Substitutions in a Nanobody Against a Phage Head-Tail Joining Protein

The target is the phage head-tail joining protein from Oxalobacter, perhaps only one domain of it, and the binder is a nanobody; residues are numbered sequentially along each chain.

Target sequence: MAFTVEQFNAVEKALANGLLEVDYGGKRVRYRSMDELLRVRNLMRSELTASGLISGGNSNRGPAALAIFSRD

Starting nanobody sequence: QVQLVESGGGLVQAGGSLRLSCTASGRTLRIFYMAWFRQAPGKERDRVSAIDTYDGDTWYHDSVKGRFTISRDNAKNTVYLQMNSLKPEDTAVYYCAAASVFSGRSPDDYDYWGQGTQVTVSS

Predicted complex (target, then binder):
Amino acid sequence: MAFTVEQFNAVEKALANGLLEVDYGGKRVRYRSMDELLRVRNLMRSELTASGLISGGNSNRGPAALAIFSRD
Amino acid sequence: QVQLVESGGGLVQAGGSLRLSCTASGRTLRIFYMAWFRQAPGKERDRVSAIDTYDGDTWYHDSVKGRFTISRDNAKNTVYLQMNSLKPEDTAVYYCAAASVFSGRSPDDYDYWGQGTQVTVSS
């Protein structure tokens, strides 16, 4: 996997705050535009969803759904 | 899996030109950030140039600006480094690198690497 759920969460946090700067575990990266940042976020979301590491984001998710996402 | 293959290195006289190529193969999905690094003997691997293959944005180290040009051919999954006005200090192994997340300056920021191609510039 070229990136992680932690990296995805960092991108989501920056987007939620309208920022171009993302903190990837102590490495601060400034993107050139919101279009670039959204492109990166969309790639991460697509790949992590396909891998089963994240879901469609529903607060009613049961614990079994999370446990079924094998991290292997 | 992504494999990067460089070509175009060699021996050239000072003032001469070379064109390096880097072709991505395998399951090359959504790789946006390509870069050339170089490593001279006894030196660290340094980023020479970079390109965002999605929008064409480019970056050059100050030591090569005006002499080197990075370009892309997305239909061929290939990035080029045109090196003009070569100097003996450009002598190094040149590496192609790729990343999906951002265009970093550190080798640790890149997920995929080529084998390297030697460029030797004689005076």
């Amino acid at each position: 996997m070229a990136f992680t759920v932690e990296q995805f969460n960092a991108v989501e946090k920056a987007l939620a705050n309208g920022l171009l700067e993302v903190d990837y575990g102590g490495k601060r990266v400034r993107y050139r535009s919101m279009d670039e940042l959204l492109r990166v976020r969309n790639l991460m979301r697509s790949e992590l969803t396909a891998s089963g590491l994240i879901s469609g984001g529903n607060s009613n998710r049961g614990p079994a759904a999370l446990a079924i996402f094998s991290r292997d | 899996q992504v494999q990067l293959v460089e070509s175009g290195g060699g021996l050239v006289q000072a003032g001469g030109s070379l064109r390096l190529s880097c072709t991505a193969s395998g399951r090359t999905l959504r790789i946006f950030y390509m870069a050339w690094f170089r490593q001279a003997p006894g030196k660290e691997r340094d980023r020479v140039s970079a390109i965002d293959t999605y929008d064409g944005d480019t970056w050059y180290h100050d030591s090569v600006k005006g002499r080197f040009t990075i370009s892309r051919d997305n239909a061929k999954n290939t990035v080029y480094l045109q090196m003009n006005s070569l100097k003996p200090e450009d002598t190094a192994v040149y590496y192609c690198a790729a990343a999906s997340v951002f265009s970093g300056r550190s080798p640790d920021d890149y997920d995929y690497w080529g084998q390297g191609t030697q460029v030797t510039v004689s005076s």

Everything here, structures and outcomes alike, is computed rather than measured: the verdicts are predictions of binding, read from a model's own scoring of the interface.

Is the Asp57Glu, Ala99Gly variant predicted to bind the target weaker than the working design, which for now is the starting nanobody, or stronger? Much weaker, by prediction. In the working design, Asp57 in CDR2 packs on the target's Arg32 and forms a salt bridge with it, while Ala99 in CDR3 has no steady contact. Glutamate keeps the negative charge on a longer side chain, and glycine removes a small methyl group. The model finds no placement it trusts for this variant, so the contacts cannot say which substitution does the harm. The starting nanobody remains the working design.

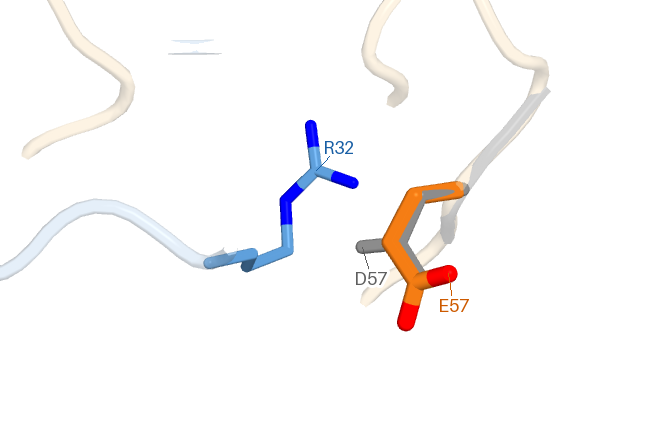
Asp57Glu beside the target's Arg32, with the old side chain gray, the new one orange and the target blue, the variant being laid onto the earlier design's pose. Dashes in these pictures mark polar contacts in a single prediction; the text follows the consensus of the predictions, so the two can differ.

Does the Tyr33Arg, Ser106Gly, Tyr112Thr variant gain or lose affinity for the target? It is predicted to lose a great deal. Tyr33, in CDR1, hydrogen-bonds to the target's Glu36 and Arg39 and packs on Glu36. In CDR3, Ser106 only grazes Lys27, and Tyr112 makes no steady contact. An arginine at position 33 could pair with Glu36, but it also brings positive charge towards Arg39, which probably counts against it. With no reliable pose, that stays an inference, and the working design is unchanged.

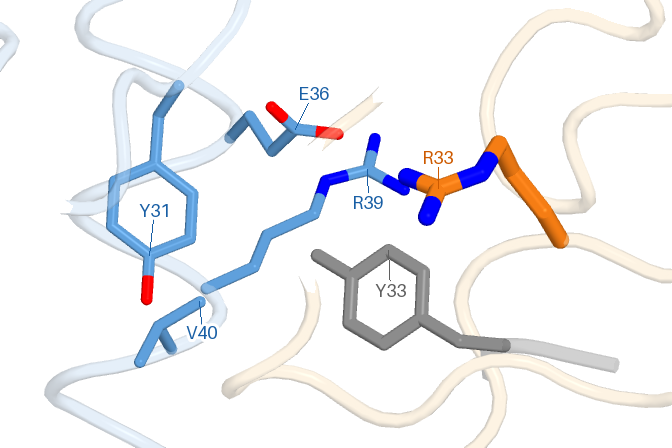
Tyr33Arg, with the target's Tyr31, Glu36, Arg39 and Val40.

What do Tyr54Trp, Phe102Tyr and Asp111Tyr together do to affinity for the target? They lower it sharply, the model predicts. Tyr54 in CDR2 packs on the target's Arg39. Phe102 in CDR3 sits among Tyr24, Lys27, Val29 and Tyr31, and Asp111, also in CDR3, lightly touches Ala2. Phe102Tyr keeps the ring but adds a polar hydroxyl, which may suit a largely greasy contact less well. The other two substitutions bring in bulk, and no trustworthy pose separates the three effects. The working design stays as it was.

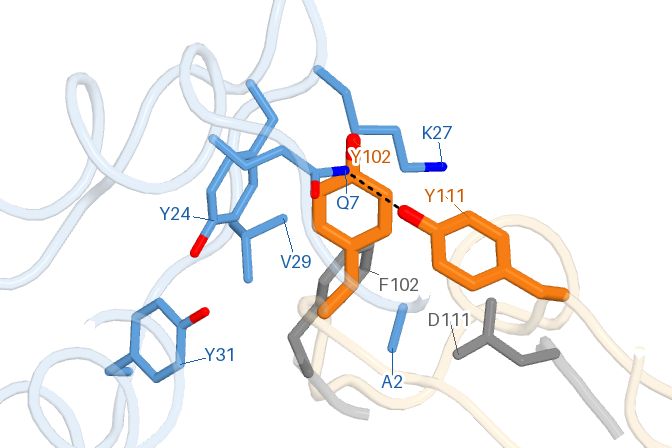
Phe102Tyr and Asp111Tyr, with the target's Ala2, Gln7, Tyr24, Lys27, Val29 and Tyr31.

Say we engineer Arg30Leu and Val101Ile into the binder. Gain, loss, or no real change in predicted binding? A large loss. Arg30 in CDR1 packs on the target's Leu43. Val101 in CDR3 packs on Phe3, Tyr24 and Met44, and its backbone hydrogen-bonds to Tyr31. Both replacements are greasy, and isoleucine is only slightly larger than valine, so the chemistry looks mild. The model is not confident of any pose here, and the contacts leave the size of the drop unexplained. The variant is set aside.

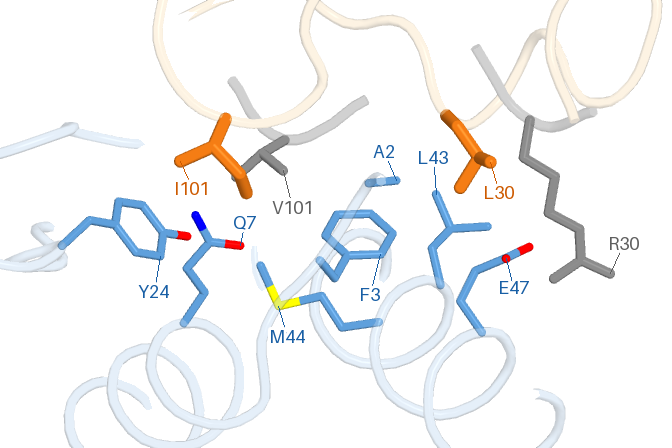
Val101Ile and Arg30Leu, with the target's Ala2, Phe3, Gln7, Tyr24, Leu43, Met44 and Glu47.

Is the Leu29His, Arg30Met, Asp57Glu variant predicted to bind weaker than the working design, or stronger? Stronger, the model predicts. In CDR1, Leu29 had no steady contact, and His29 now lightly touches the target's Leu43 and Glu47. Arg30 packed on Leu43 alone, whereas Met30 packs on Phe3, Leu43 and Glu47. In CDR2, Glu57 still packs on Arg32 but no longer shows the salt bridge that Asp57 made, and the binder's Asp111 now packs on Ala2. The wider greasy contact of Met30 probably helps, though the three substitutions are not separated. Asp57Glu also appeared in the first variant, so it does not ruin predicted binding in every setting. This variant becomes the working design.

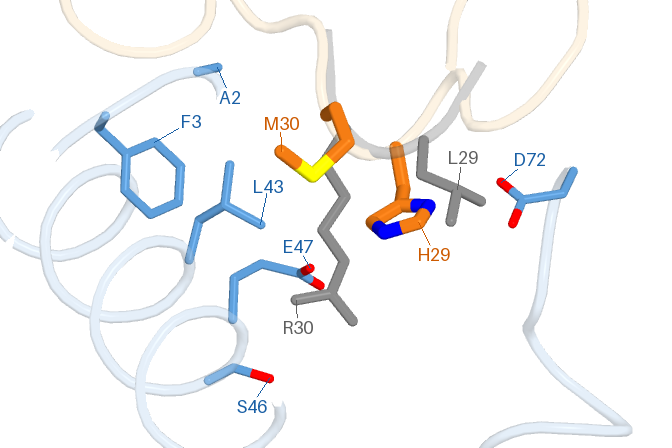
Arg30Met and Leu29His, with the target's Ala2, Phe3, Leu43, Ser46, Glu47 and Asp72.

Does the Tyr33Met, Tyr54Lys, Asp109Glu variant gain or lose affinity compared with the new working design? It loses heavily, by prediction. Tyr33 still hydrogen-bonds to the target's Glu36 and Arg39, and methionine cannot replace those bonds with its side chain. Tyr54 packs on Arg39, where lysine sets one positive charge near another. Asp109, in CDR3, forms a salt bridge with Lys27, and glutamate keeps that charge on a longer arm. The first two changes look the more costly, but without a dependable pose this is only an inference. The working design stands.

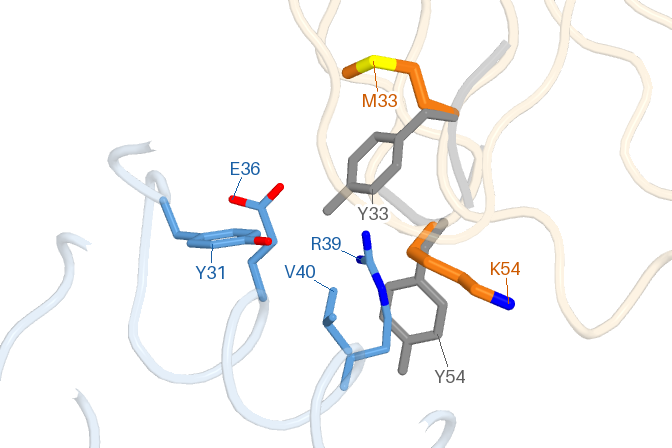
Tyr33Met and Tyr54Lys, with the target's Tyr31, Glu36, Arg39 and Val40, the variant laid onto the earlier design's pose.

What do Tyr33Phe and Asp111Met do to affinity for the target? They lower it by a wide margin, the model predicts. Tyr33Phe is a revealing substitution, since it keeps the aromatic ring and removes only the hydroxyl. Losing the hydrogen bonds to the target's Glu36 and Arg39 is the likely cost. Yet Asp111, which packs on Ala2, changes as well, and the model offers no firm pose, so the blame cannot be assigned. Neither substitution is carried forward.

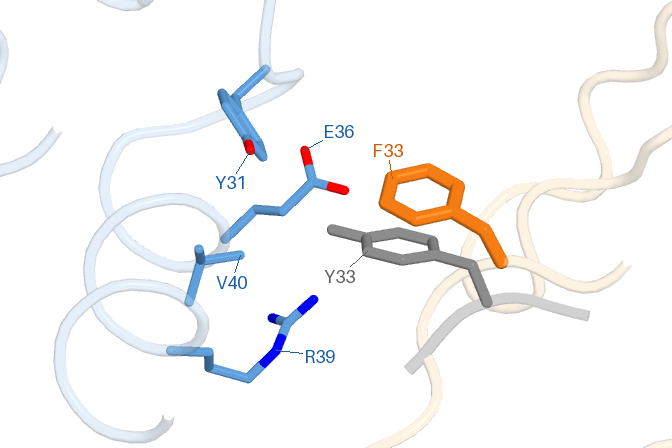
Tyr33Phe, with the target's Tyr31, Glu36, Arg39 and Val40.

Say we engineer Tyr54Gln and Phe102Leu into the binder. Gain, loss, or no real change? Again a large predicted loss. Glutamine takes away the ring that packs on the target's Arg39. Leucine stays greasy at position 102 but gives up the flat aromatic face set among Tyr24, Lys27, Val29 and Tyr31. Losing two aromatic contacts at once is a reasonable explanation, though the uncertain pose cannot confirm it. The working design is kept.

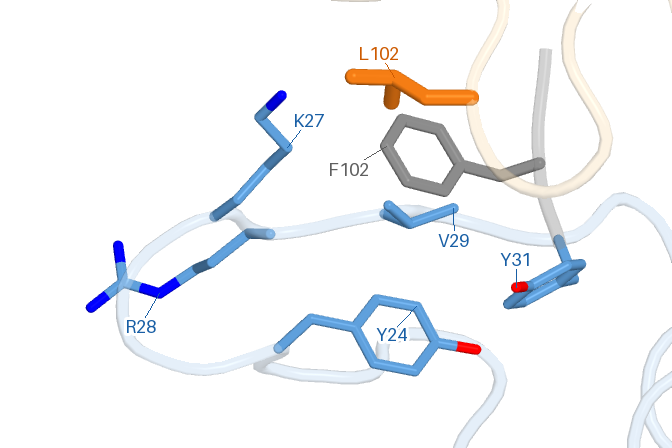
Phe102Leu, with the target's Tyr24, Lys27, Arg28, Val29 and Tyr31.

Is the His29Ser, Met30Arg variant predicted to bind weaker than the working design, or stronger? Weaker, most likely, though not drastically so. Ser29 has no steady contact, where His29 lightly touched the target's Leu43 and Glu47. Arg30 packs on Leu43 and gains a salt bridge with Glu47, but it gives up Met30's packing on Phe3. The new charge pair apparently does not repay the lost contacts. The two substitutions come together, so their shares are unknown, and His29 and Met30 stay.

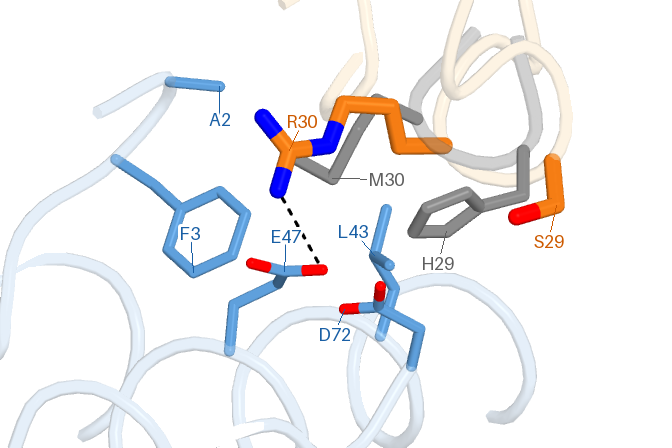
Met30Arg and His29Ser, with the target's Ala2, Phe3, Leu43, Glu47 and Asp72.

Does the Phe32Glu, Asp55Glu variant gain or lose affinity? Probably neither; the prediction is roughly equal. Phe32, in CDR1, packs on the target's Arg39, Val40 and Leu43, while Glu32 only brushes Arg39 and Leu43. In CDR2, Asp55 has a salt bridge with Arg32, which Glu55 reduces to a light touch on Arg32 and Ser33. The binder's Tyr33 and Asp52 also lose their bonds to Arg39. With so much contact gone, a level result is surprising. Perhaps a negative charge near Arg39 compensates, but the contacts do not show it. The variant is not adopted.

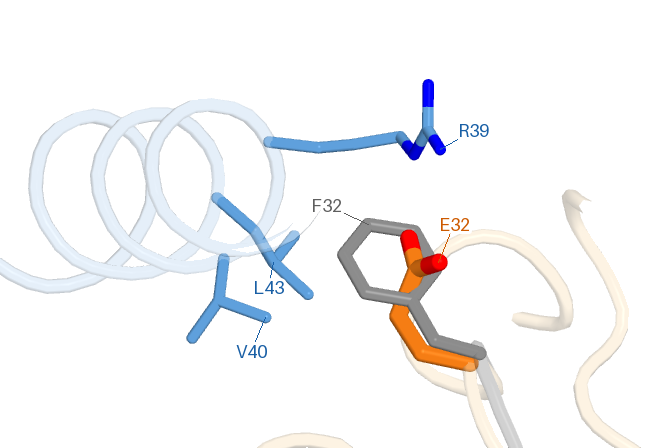
Phe32Glu, with the target's Arg39, Val40 and Leu43.

What do Tyr54Arg, Asp55Ala and Asp109Ser do to affinity for the target? They lower it severely, by prediction. Arginine at position 54 faces the target's Arg39, like charge towards like. Alanine at 55 cannot form the salt bridge with Arg32, and serine at 109 cannot form the one with Lys27. All three substitutions make the binder less negative opposite a positively charged surface, which is probably unfavorable. The model reaches no reliable pose, so their shares stay unknown. The working design does not change.

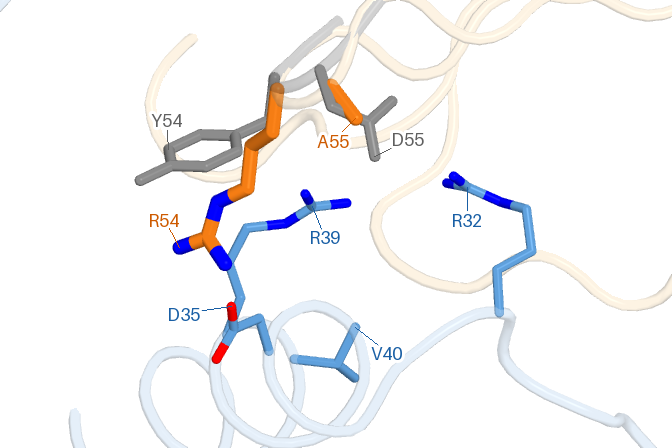
Tyr54Arg and Asp55Ala, with the target's Arg32, Asp35, Arg39 and Val40, the variant laid onto the earlier design's pose.

Say we engineer Phe32Leu and Tyr33Thr into the binder. Gain, loss, or no real change? A large loss is predicted. Leucine offers a smaller greasy surface than the phenylalanine that packs on the target's Arg39, Val40 and Leu43. Threonine has a hydroxyl, but it is much shorter than tyrosine and has no ring, so it probably cannot recover the contacts with Glu36 and Arg39. No confident structure backs this up, and the pair is dropped.

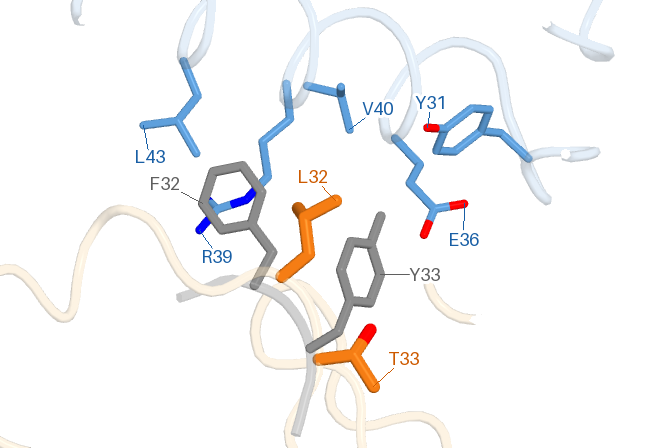
Phe32Leu and Tyr33Thr, with the target's Tyr31, Glu36, Arg39, Val40 and Leu43.

Is the Phe32Asn, Asp108Ser variant predicted to bind weaker than the working design, or stronger? Stronger, the model predicts. Asn32 only skims the target's Arg39, Val40 and Leu43, where Phe32 packed against them, and position 108 in CDR3 has no steady contact before or after. Trp59 in CDR2 now packs on Arg32, but Tyr33 loses its packing on Glu36 and its bond to Arg39, and Asp111 loses Ala2. On balance these contacts do not explain the gain. A polar residue may simply suit the charged surroundings of position 32 better. The variant becomes the working design.

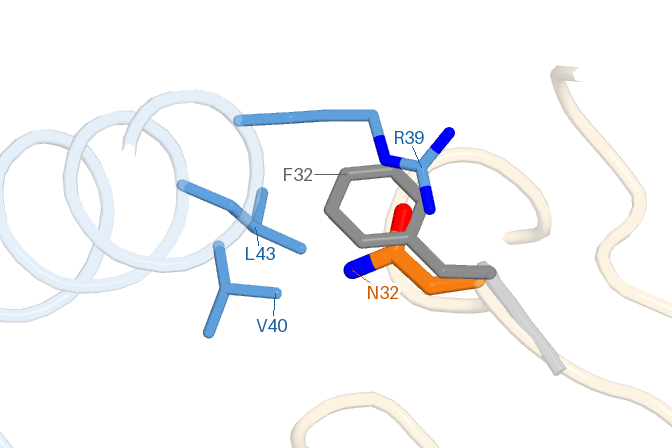
Phe32Asn, with the target's Arg39, Val40 and Leu43.

Does the Tyr54His, Arg105Asp, Pro107Ser variant gain or lose affinity? It is predicted to gain. His54 still packs on the target's Arg39, so the ring contact survives the substitution. Positions 105 and 107, in CDR3, have no steady contact before or after. The one visible gain is that Asp111 packs on Ala2 again, which seems little to account for the improvement. The credit belongs to the set of three, and the variant is the new working design.

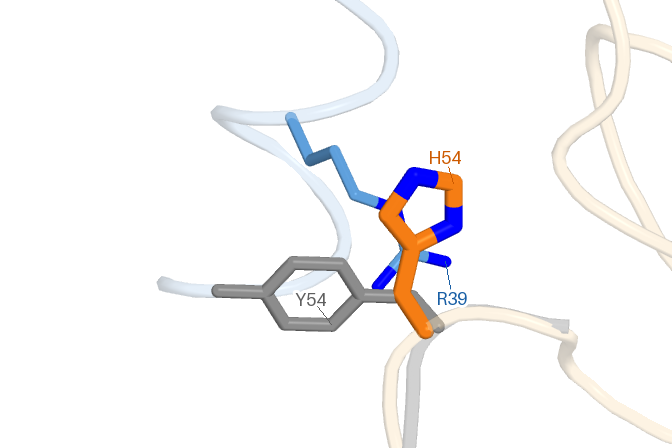
Tyr54His, with the target's Arg39.

What do Met30Arg, Asn32Phe and His54Tyr, which restore the starting residues at three positions, do to affinity? They lower it greatly, by prediction. Arg30 trades packing on the target's Phe3 and Glu47 for a salt bridge with Glu47. Phe32 packs on Arg39, Val40 and Leu43 but loses Asn32's hydrogen bond to Arg39, and Tyr54 still packs on Arg39. Tyr33 regains a bond to Arg39 and Tyr112 reaches Met1. Against that, His29 loses its hydrogen bond to Glu47, Phe102 its packing on Tyr24, and Asp111 its hold on Ala2. The losses at a distance may matter most. The working design remains.

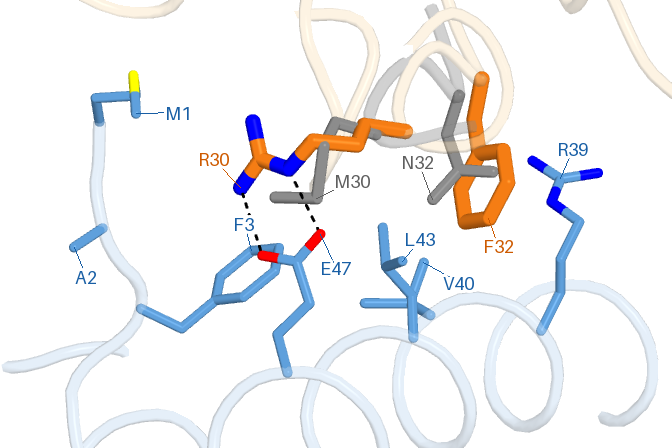
Met30Arg and Asn32Phe, with the target's Met1, Ala2, Phe3, Arg39, Val40, Leu43 and Glu47.

Say we engineer Asn32Ser, His54Tyr and Asp55Phe into the binder. Gain, loss, or no real change? A large predicted loss. Ser32 keeps the hydrogen bond to the target's Arg39, and Tyr54 keeps its packing there. The clearest change is at position 55, where the salt bridge with Arg32 gives way to a phenylalanine packed on Asp35 and Glu36. A greasy ring against two acidic residues is probably a poor exchange. Phe102 also loses Tyr31. The variant is discarded.

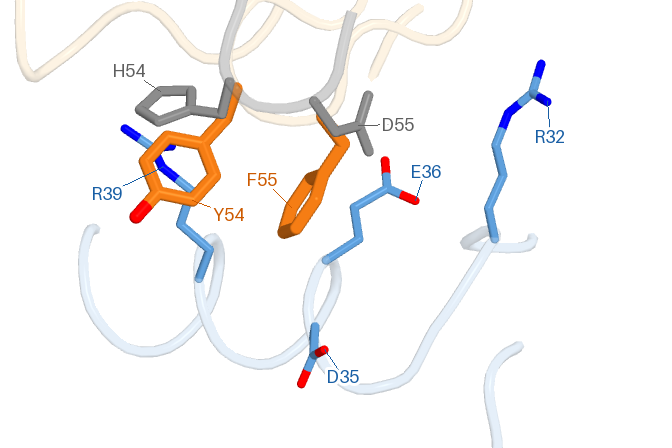
Asp55Phe and His54Tyr, with the target's Arg32, Asp35, Glu36 and Arg39.

Is the Arg27Val, Ser100Lys, Asp111Val variant predicted to bind weaker than the working design, or stronger? Much weaker, by prediction. Valine at position 27 in CDR1 ends a salt bridge with the target's Glu47. In CDR3, Lys100 forms a new one with Glu47 and packs on Leu43, but Ser100's packing on Phe3 goes, and Val111 barely reaches Ala2. Asn32 and Val101 each pick up a contact, while His29 loses its bond to Glu47 and Met30 loses Phe3. The new salt bridge probably cannot make up for the disturbed contacts around it. The working design holds.

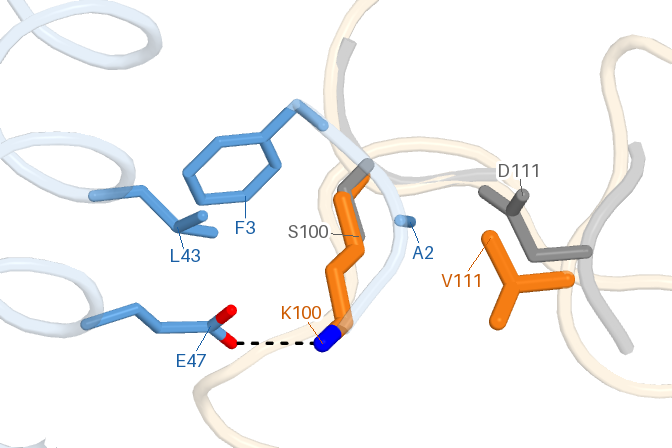
Ser100Lys and Asp111Val, with the target's Ala2, Phe3, Leu43 and Glu47.

Does the Met30Thr, Asp55Glu, Phe102Ile variant gain or lose affinity? It is predicted to lose a great deal, and the binder shifts to a different pose. Thr30 packs on the target's Ala16 rather than Phe3 and Glu47. Glu55 packs on Asn42 instead of pairing with Arg32, and Ile102 barely meets Glu12, away from the neighbors Phe102 had. Removing the ring at 102 may loosen the original placement, but three substitutions share the result. None is kept.

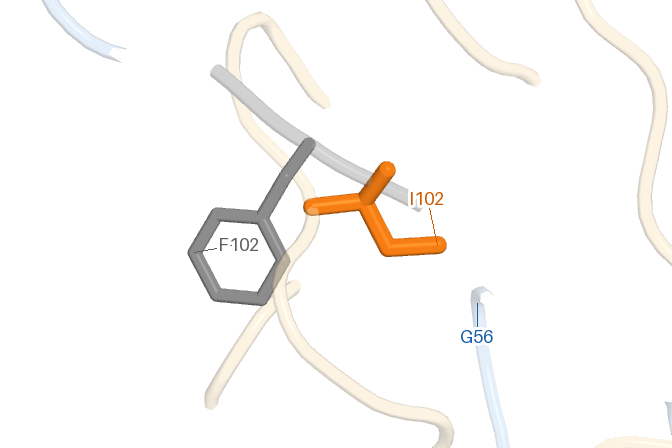
Phe102Ile, with the target's Gly56, the old binder laid onto the new pose.

What do His29Asp, Met30Arg and Val101Pro do to affinity for the target? They lower it strongly, the model predicts. Asp29 loses the hydrogen bond to the target's Glu47 and brings a negative charge near that acidic residue, which is probably unfavorable. Arg30 gains a salt bridge with Glu47 but loses Phe3. Pro101 keeps the backbone hydrogen bond to Tyr31 and the packing on Phe3, yet gives up Tyr24 and Met44. Asp111 loses Ala2 as well. The working design is retained.

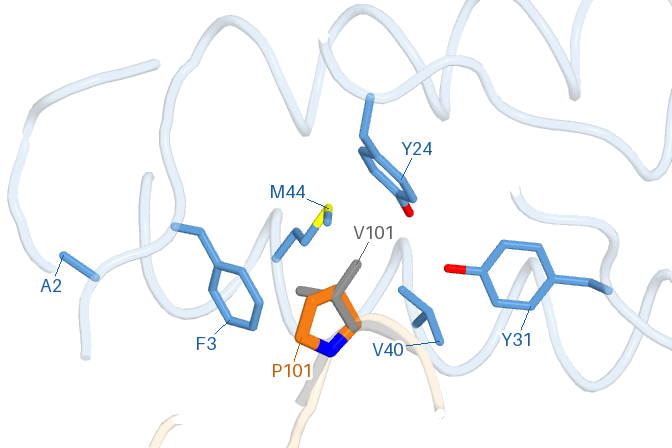
Val101Pro, with the target's Ala2, Phe3, Tyr24, Tyr31, Val40 and Met44.

So which design is best overall? It is the one that carries Leu29His, Arg30Met, Phe32Asn, Tyr54His, Asp57Glu, Arg105Asp, Pro107Ser and Asp108Ser, and it is predicted to bind far more strongly than the starting nanobody.

Final nanobody sequence: QVQLVESGGGLVQAGGSLRLSCTASGRTHMINYMAWFRQAPGKERDRVSAIDTHDGETWYHDSVKGRFTISRDNAKNTVYLQMNSLKPEDTAVYYCAAASVFSGDSSSDYDYWGQGTQVTVSS

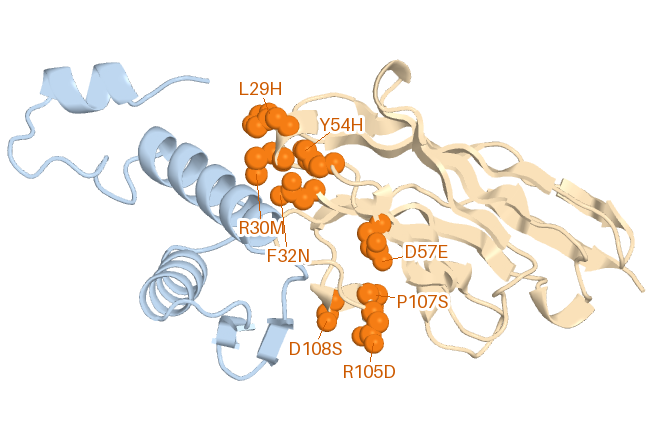
The whole final complex, with the target pale blue, the binder pale orange, and the side chains that differ from the start shown as orange spheres.

What, then, does this target want from a binder? The predictions favor an aromatic and greasy center in CDR3: Phe102 among the target's Tyr24, Lys27, Val29 and Tyr31, and Val101 against Phe3, Tyr24 and Met44. Every replacement tried at either position sits in a variant predicted to be much weaker, though always in company.

Around that center, charge matters. The target's Arg32, Arg39 and Lys27 favor acidic partners, here Asp55, Asp52 and Asp109. Glutamate at 55 appears once at no net predicted cost and once in a large loss, so aspartate is the safer choice rather than a proven need. At position 54 a modest ring against Arg39 is favored, with histidine in the best design; lysine and arginine there are best avoided, and tryptophan also came with a large loss. Tyr33 is worth keeping for its hydrogen bond to Glu36, since arginine, methionine, phenylalanine and threonine all accompany large predicted losses.

Towards Glu47, the predictions favor Arg27 and His29, with Met30 reaching Phe3 as well. Returning arginine to position 30 adds a salt bridge, yet every variant that does so is predicted to be weaker. Position 32 accepts a polar asparagine, and extra greasy surface there is not clearly rewarded. Finally, the predicted gains that came with changes at 105, 107 and 108, which touch nothing steadily, are a reminder that a contact list does not explain everything.